# Side-chain swaps in a nanobody designed against aspartate 1-decarboxylase

The starting design was a 126-residue nanobody (VHH), modelled with all three of its CDR loops against the target, aspartate 1-decarboxylase. Every structure and every statement about binding here came from a computed prediction of the interface, not from a measurement.

Target sequence: MRWVLRSKIHKATVTRTDLHYIGSITIDEDLLERVGLWPGEKVLIVSNTTGMRLETYVITGRRGSGEVCMNGASAHLIKAGEEIIIMGFELTDKPIAPRVVLVDRRNAVIEYLSDE

Starting nanobody: QVQLVESGGGLVQAGGSLRLSCAASGLTQILAVMAWFRRAPGKEREFVAAIILSNGNTYYADSVKGRFTISRDHAKNTVSLQMNSLRPEDTAVYYCAATDGVFPDLLDDEDFYKYWGQGTRVTVSA

Backbone model:
């Protein structure tokens, strides 16, 4: 079996941080549904702004809000205004087609992508 | 508990320069944007300049572009407003403002900002 990319939100903007909340990433529920990420799922986050990489889990943000919030200790590492990539992986023995979206600065979906 | 304290206000002749500073303390959250607003006598408070603290991107009201420069100190939660070529119409109380989020279309909207200083008076004489 192999870990394979299943979900990706490309070039999202971190909209805020909450240093004193439980470590997680809050993501607009509409974005989660479009890429197939579940609440509680582990994600890899990479900042295009700084090169920072971290893992955390997803919690649901208000649908249509465009919210992407770094919670807890991750707020020290990735700040509001940074451009990030959010990735979910699947353990599988079969090739899968990942669901990838490109978003604008308000985290509204511009288009679906094939990640090559 | 976040407190913003402005300094550097005063009386200056038209054509002169002044540097305002704003220091943030009591940080219970990581600040994302710091900005300057001003209120002239008898007018509503208006946007002057903003800076996104994570990337250094700056934004200016059209009335101050080319004359004012907002800057940050990475080692401290301090922003400055360098005001050059001052005019009598720049006379106002200048307020420092801050918030913990970034929505680019809201940077000039005073309702977006959660924390405010008490203001510092700038008077530009003819």
């Amino acid at each position: 079996m192999r870990w394979v990319l299943r979900s990706k939100i490309h070039k999202a903007t971190v909209t805020r941080t909450d240093l004193h909340y439980i470590g997680s990433i809050t993501i607009d529920e509409d974005l989660l549904e479009r890429v197939g990420l579940w609440p509680g799922e582990k994600v890899l986050i990479v900042s295009n702004t700084t090169g920072m990489r971290l893992e955390t889990y997803v919690i649901t943000g208000r649908r249509g809000s465009g919210e992407v919030c770094m919670n807890g200790a991750s707020a020290h590492l990735i700040k509001a205004g940074e451009e990030i990539i959010i990735m979910g992986f699947e353990l599988t023995d079969k090739p899968i087609a990942p669901r990838v979206v490109l978003v604008d600065r308000r985290n509204a979906v511009i288009e679906y992508l094939s990640d090559e | 508990q976040v407190q913003l304290v402005e300094s550097g206000g005063g009386l200056v002749q038209a054509g002169g320069s002044l540097r305002l500073s704003c220091a943030a303390s009591g940080l219970t959250q990581i600040l994302a944007v710091m900005a300057w607003f001003r209120r002239a006598p008898g007018k509503e408070r208006e946007f002057v300049a903003a800076i996104i603290l994570s990337n250094g991107n700056t934004y200016y009201a059209d009335s101050v572009k080319g004359r004012f420069t907002i800057s940050r100190d990475h080692a401290k939660n301090t922003v400055s407003l360098q005001m050059n070529s001052l005019r009598p119409e720049d006379t106002a109380v200048y307020y420092c403002a801050a918030t913990d989020g970034v929505f680019p279309d809201l940077l000039d909207d005073e309702d977006f900002y959660k924390y405010w200083g008490q203001g510092t008076r700038v008077t530009v004489s003819a």

Residues were numbered sequentially along each chain, not by an antibody scheme. In the nanobody's CDR1, the backbone of T28 hydrogen-bonded to target H20, Q29 hydrogen-bonded to target D18 and the backbone of L19, and I30 lay against target A75 and K79. In CDR2, S54 hydrogen-bonded to the backbone of target A80. In CDR3, V102 paired its backbone with that of target T15 and rested on target A80 and G81, F103 leaned on target T15, and D105 formed a salt bridge with target R106.

Each round made one swap in the best design so far and was judged against that design.

## CDR1 and CDR3 around target K79, A80 and G81

In round 1, A32M was predicted to bind more weakly than the starting design. The CDR1 alanine had only grazed target A80, and with methionine the nanobody could not be placed with confidence. A long side chain may have lacked room so close to the target.

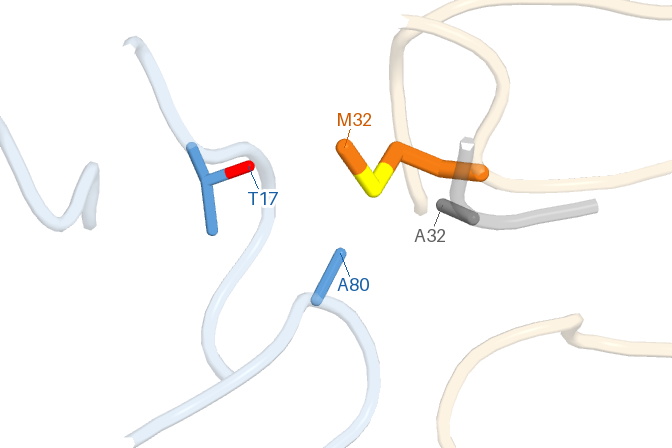
The A32M swap, with the old side chain in gray, the new one in orange, and target T17 and A80 in blue. Only one of the repeated predictions is pictured each time, with dashes for its possible hydrogen bonds; the text goes by what most predictions agree on, which may be fewer bonds.

Round 2 tried V102Q, which also weakened predicted binding. Valine had covered target A80 and G81 while its backbone hydrogen-bonded to that of target T15. The glutamine variant gave no reliable pose, but a longer, polar side chain was plausibly a poor match for such small residues, whose side chains offer no hydrogen-bonding partner.

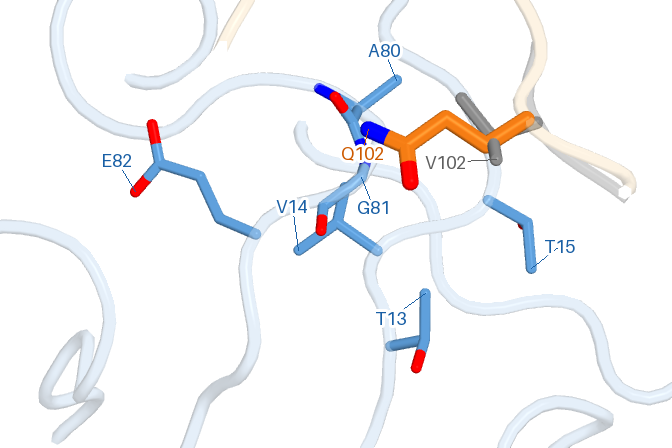
V102Q laid onto the earlier design's pose, with target T13, V14, T15, A80, G81 and E82.

With A32I in round 3, the nanobody was again predicted to bind more weakly. No trustworthy pose showed what became of alanine's light contact with target A80. Since flexible methionine and branched isoleucine both fell short, added size was the likeliest shared cause, and A32 stayed.

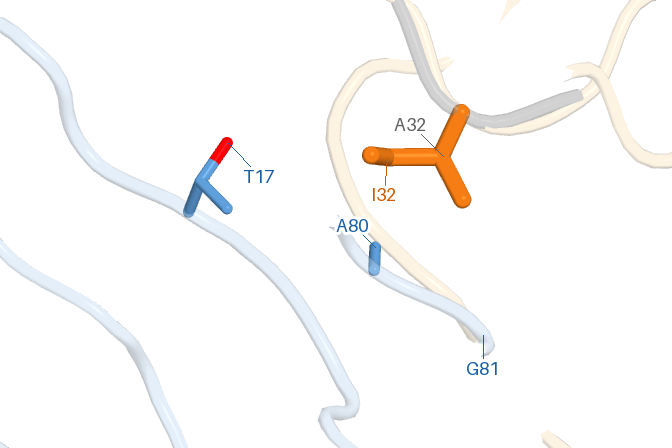
A32I laid onto the earlier design's pose, with target T17, A80 and G81.

Round 4 introduced I30S, and predicted binding was weaker. Isoleucine had supplied a nonpolar surface against target A75 and K79, whereas the serine variant's placement was uncertain. Small, polar serine probably could not cover the same patch. The starting design remained the best so far.

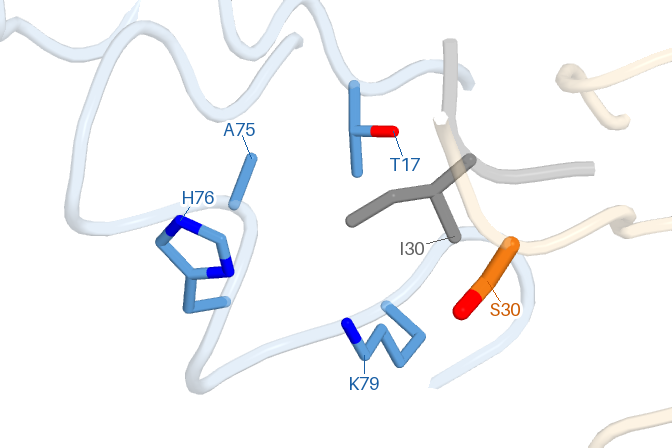
I30S beside target T17, A75, H76 and K79.

## CDR3 along target T15, R16, R105 and R106

The round 5 variant, F103W, was predicted to bind more tightly and became the best design so far. Phenylalanine had rested on target T15 alone. Tryptophan kept that contact and extended to target S65 and G66, suggesting that its larger ring could span the gap between the strand and a neighbouring loop.

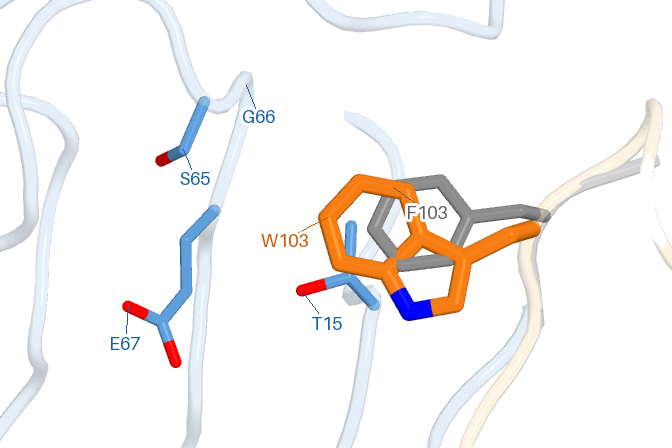
F103W beside target T15, S65, G66 and E67.

In round 6, adding P104E to the F103W design weakened predicted binding, so the swap was dropped. Proline had lain against target R105, and glutamate kept that contact while adding a salt bridge to the same arginine. The contacts therefore did not explain the result. One possibility was that proline's restraint on the CDR3 backbone was worth more than the new charge pair.

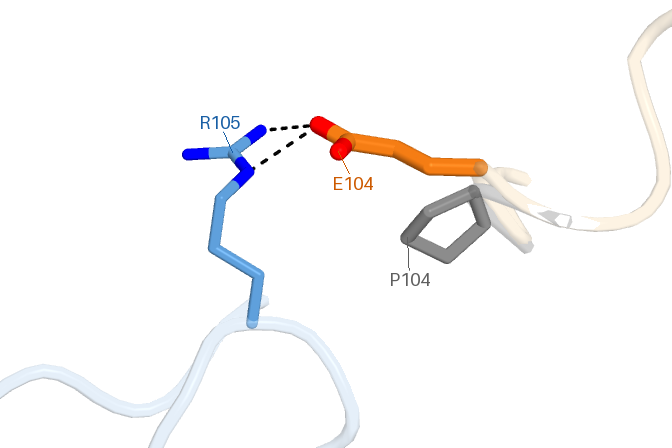
P104E beside target R105.

D105R, in round 7, was predicted to bind far more weakly. The nanobody's aspartate had formed a salt bridge with target R106, and the arginine variant had no dependable pose. Reversing the charge presumably replaced an attraction with repulsion from this basic part of the target.

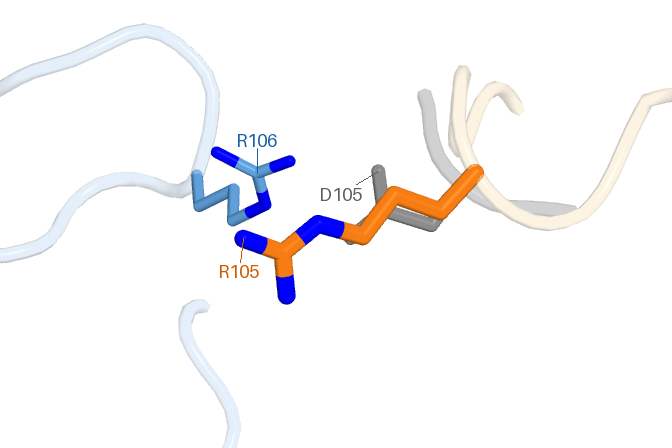
D105R laid onto the earlier design's pose, with target R106.

Round 8 brought G101E and tighter predicted binding, making G101E+F103W the best design so far. Glycine had only brushed target T15 and R16, while glutamate laid its side chain against R16. The added contact probably helped, as might a negative charge near the arginine, although no salt bridge was seen.

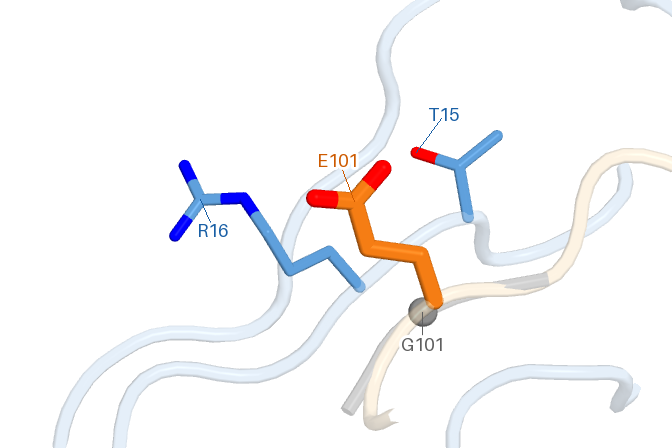
G101E beside target T15 and R16.

## CDR1 between target D18 and A75

In round 9, Q29D was predicted to bind far more weakly and was set aside. Glutamine had hydrogen-bonded to target D18 and the backbone of L19, but aspartate held no stable contact with the target. The neighbouring nanobody residue I30 also lost its contacts with target L19, A75 and K79, while nanobody D105 gained some packing against target R106. Aspartate was probably too short to reproduce the hydrogen bonds, and its charge may have been repelled by target D18.

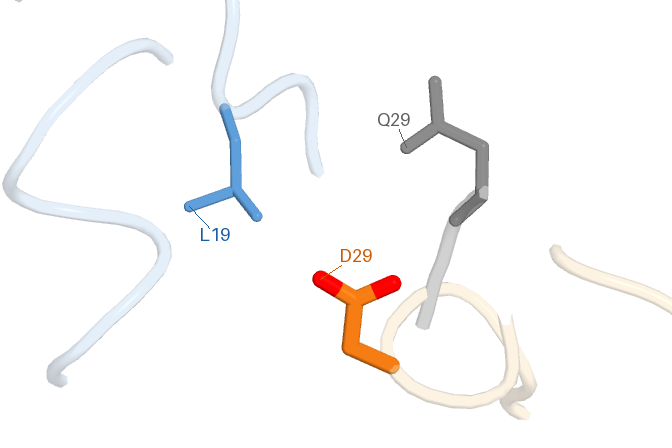
Q29D beside target L19, with the old binder laid onto the new pose.

Round 10 tested I30W, which was predicted to bind more tightly. Isoleucine had by then been touching target L19, A75 and K79. Tryptophan still lay against L19 and K79, and it hydrogen-bonded to the backbone of A75, which an isoleucine side chain cannot do. Taken with I30S, this suggested that the site suited a broad nonpolar surface, with a hydrogen-bond donor useful as an addition to that bulk. I30W+G101E+F103W became the best design so far.

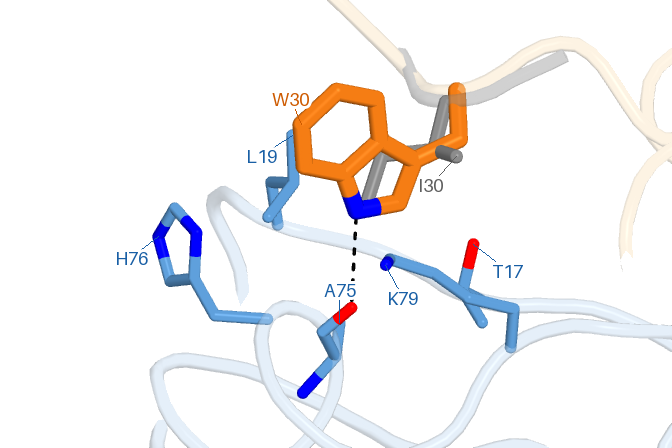
I30W beside target T17, L19, A75, H76 and K79.

## CDR2 and the charged positions of CDR3

I52V, in round 11, left predicted binding about the same and was not carried forward. Isoleucine and valine both made only glancing contact with target A80 and G81, so the extra methyl group of isoleucine appeared to contribute little at this CDR2 position.

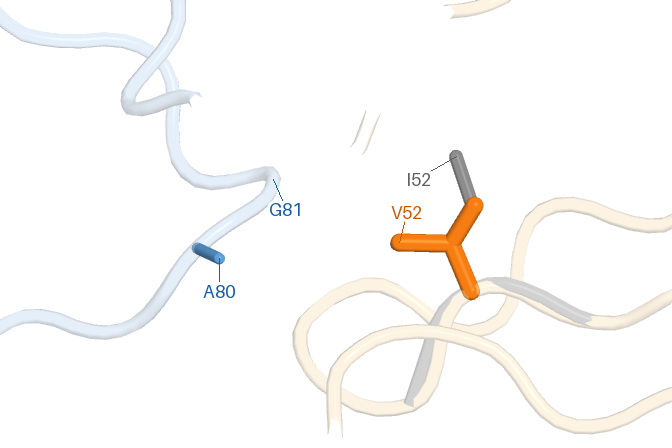
I52V beside target A80 and G81.

Predicted binding fell steeply with D105Q in round 12. Neutral glutamine could not reproduce aspartate's salt bridge to target R106, and the variant's pose was uncertain. This implied that losing the negative charge could be costly even without the repulsion expected from arginine, though glutamine's extra length might also have mattered.

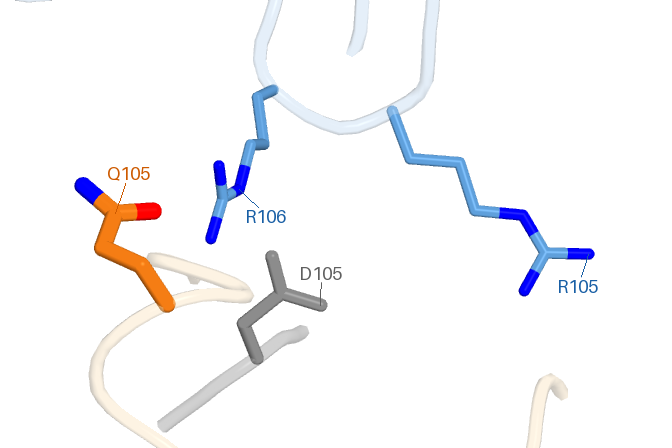
The nanobody's D105Q swap beside target R105 and R106.

In round 13, E101K was predicted to bind far more weakly. Glutamate had rested against target R16, whereas the lysine variant could not be reliably positioned. Both side chains are long, so the ranking of glutamate above glycine and far above lysine pointed to charge as well as reach. Lysine was probably repelled by the target arginine, and E101 was retained.

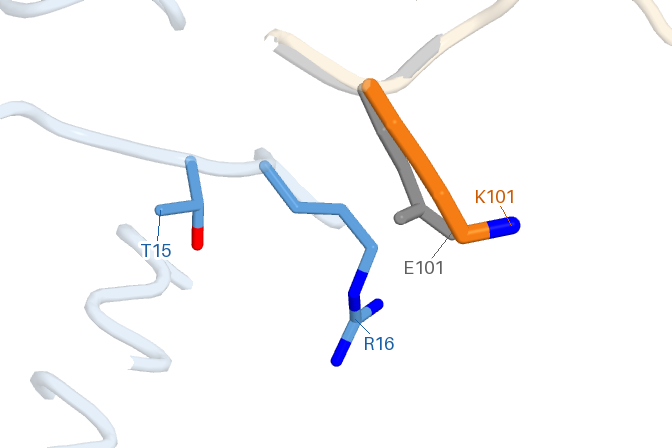
E101K laid onto the earlier design's pose, with target T15 and R16.

The swap in round 14, I52L, gave weaker predicted binding. Leucine did not maintain isoleucine's faint contact with target A80 and G81, and nearby nanobody N55 lost a hydrogen bond to the backbone of target G81. Valine, which had been tolerated, branches at the beta carbon like isoleucine, while leucine branches further out. That change in shape may have shifted CDR2.

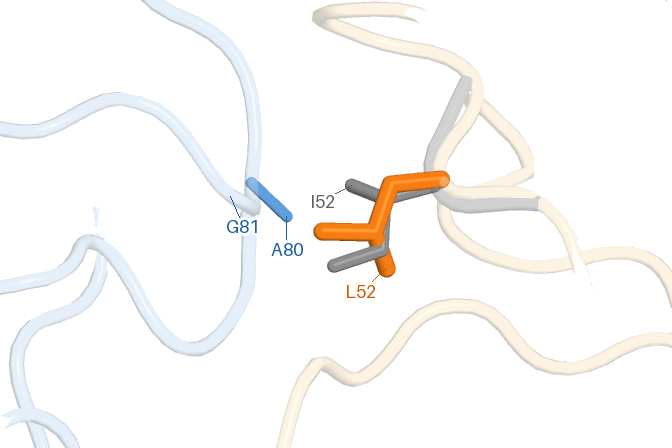
I52L beside target A80 and G81.

## CDR1 and CDR3 at target D18, R106 and T15

Round 15 examined Q29V, which was predicted to bind far more weakly. Glutamine had lain against target D18 and hydrogen-bonded to both it and the backbone of L19, while valine made no lasting contact. The hydrogen bonds from nanobody T28 to target H20 and from nanobody W30 to the backbone of target A75 disappeared too. Both aspartate and valine had thus disturbed their neighbours, suggesting that glutamine's reach and amide group helped seat this whole stretch of CDR1.

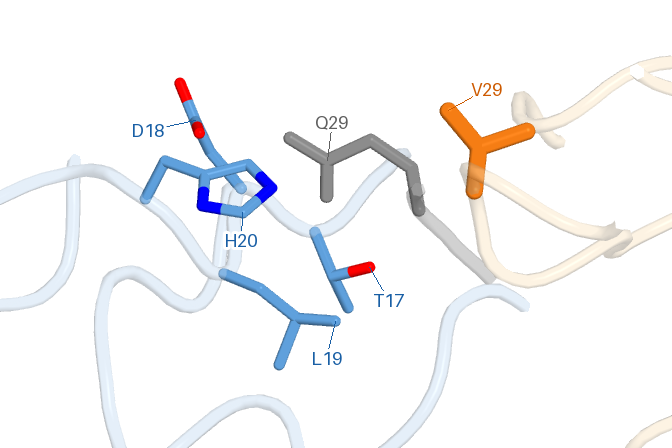
Q29V beside target T17, D18, L19 and H20.

Far weaker binding was also predicted for D105N in round 16. Asparagine closely matches aspartate in size and shape but lacks the charge for a salt bridge with target R106. Although no credible pose emerged, this was the clearest sign that the loss of negative charge was the problem shared by arginine, glutamine and asparagine.

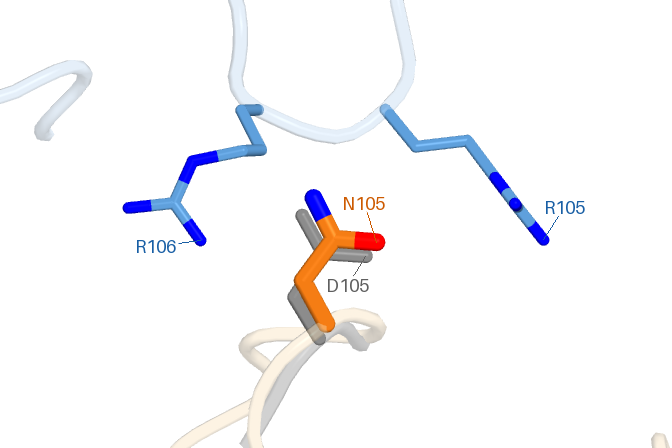
The nanobody's D105N swap beside target R105 and R106.

In round 17, V102I was predicted to bind far more weakly, and valine was kept. Valine had fitted against target A80 and G81 beside its backbone hydrogen bond to target T15, while the isoleucine variant's placement was unresolved. Isoleucine is also nonpolar and only one carbon larger. Together with V102Q, this suggested a snug site where extra length could push the paired backbones apart.

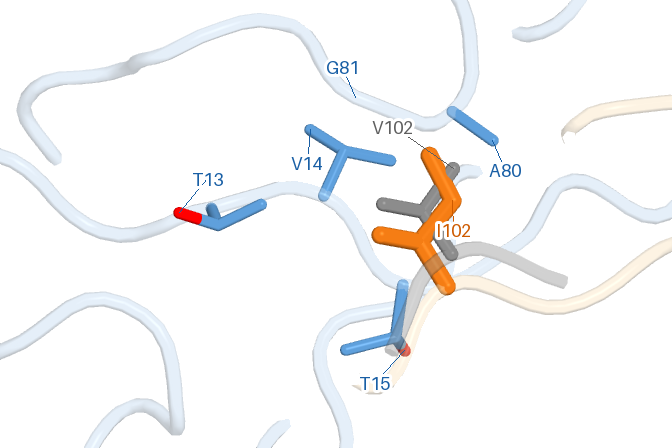
V102I beside target T13, V14, T15, A80 and G81.

## The interface as a whole

The best design overall was I30W+G101E+F103W. It was predicted to bind far more tightly than the starting design, and its interface was modelled with confidence.

Final nanobody: QVQLVESGGGLVQAGGSLRLSCAASGLTQWLAVMAWFRRAPGKEREFVAAIILSNGNTYYADSVKGRFTISRDHAKNTVSLQMNSLRPEDTAVYYCAATDEVWPDLLDDEDFYKYWGQGTRVTVSA

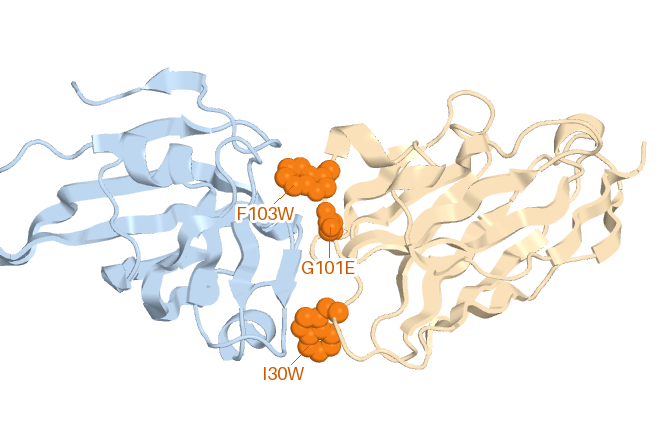
The whole final complex, with the target in pale blue, the nanobody in pale orange, and the side chains of I30W+G101E+F103W as orange spheres.

In CDR1, the predictions favoured glutamine at position 29, hydrogen-bonded to target D18 and the backbone of L19, and tryptophan at 30, covering target L19 and K79 and bonding to the backbone of A75. The backbone of nanobody T28 engaged target H20, and position 32 did best as a small alanine. In CDR2, S54 and N55 bonded to the backbone of target A80 and G81, though neither was varied, and beta-branched isoleucine or valine suited position 52.

In CDR3, the predictions favoured acidic side chains facing target R16 and R106, with glutamate at 101 and aspartate at 105, respectively. Between them, they preferred compact valine at 102, broad tryptophan at 103, which in the final model lay on target T15 and G66, and proline at 104 against target R105.

The changes to avoid, by these predictions, were neutral or positive replacements for nanobody D105, a positive charge at 101, shorter side chains at 29 and longer ones at 102. Added bulk at 32, a small polar residue at 30 and leucine at 52 were also disfavoured, as was glutamate at 104 despite its new salt bridge.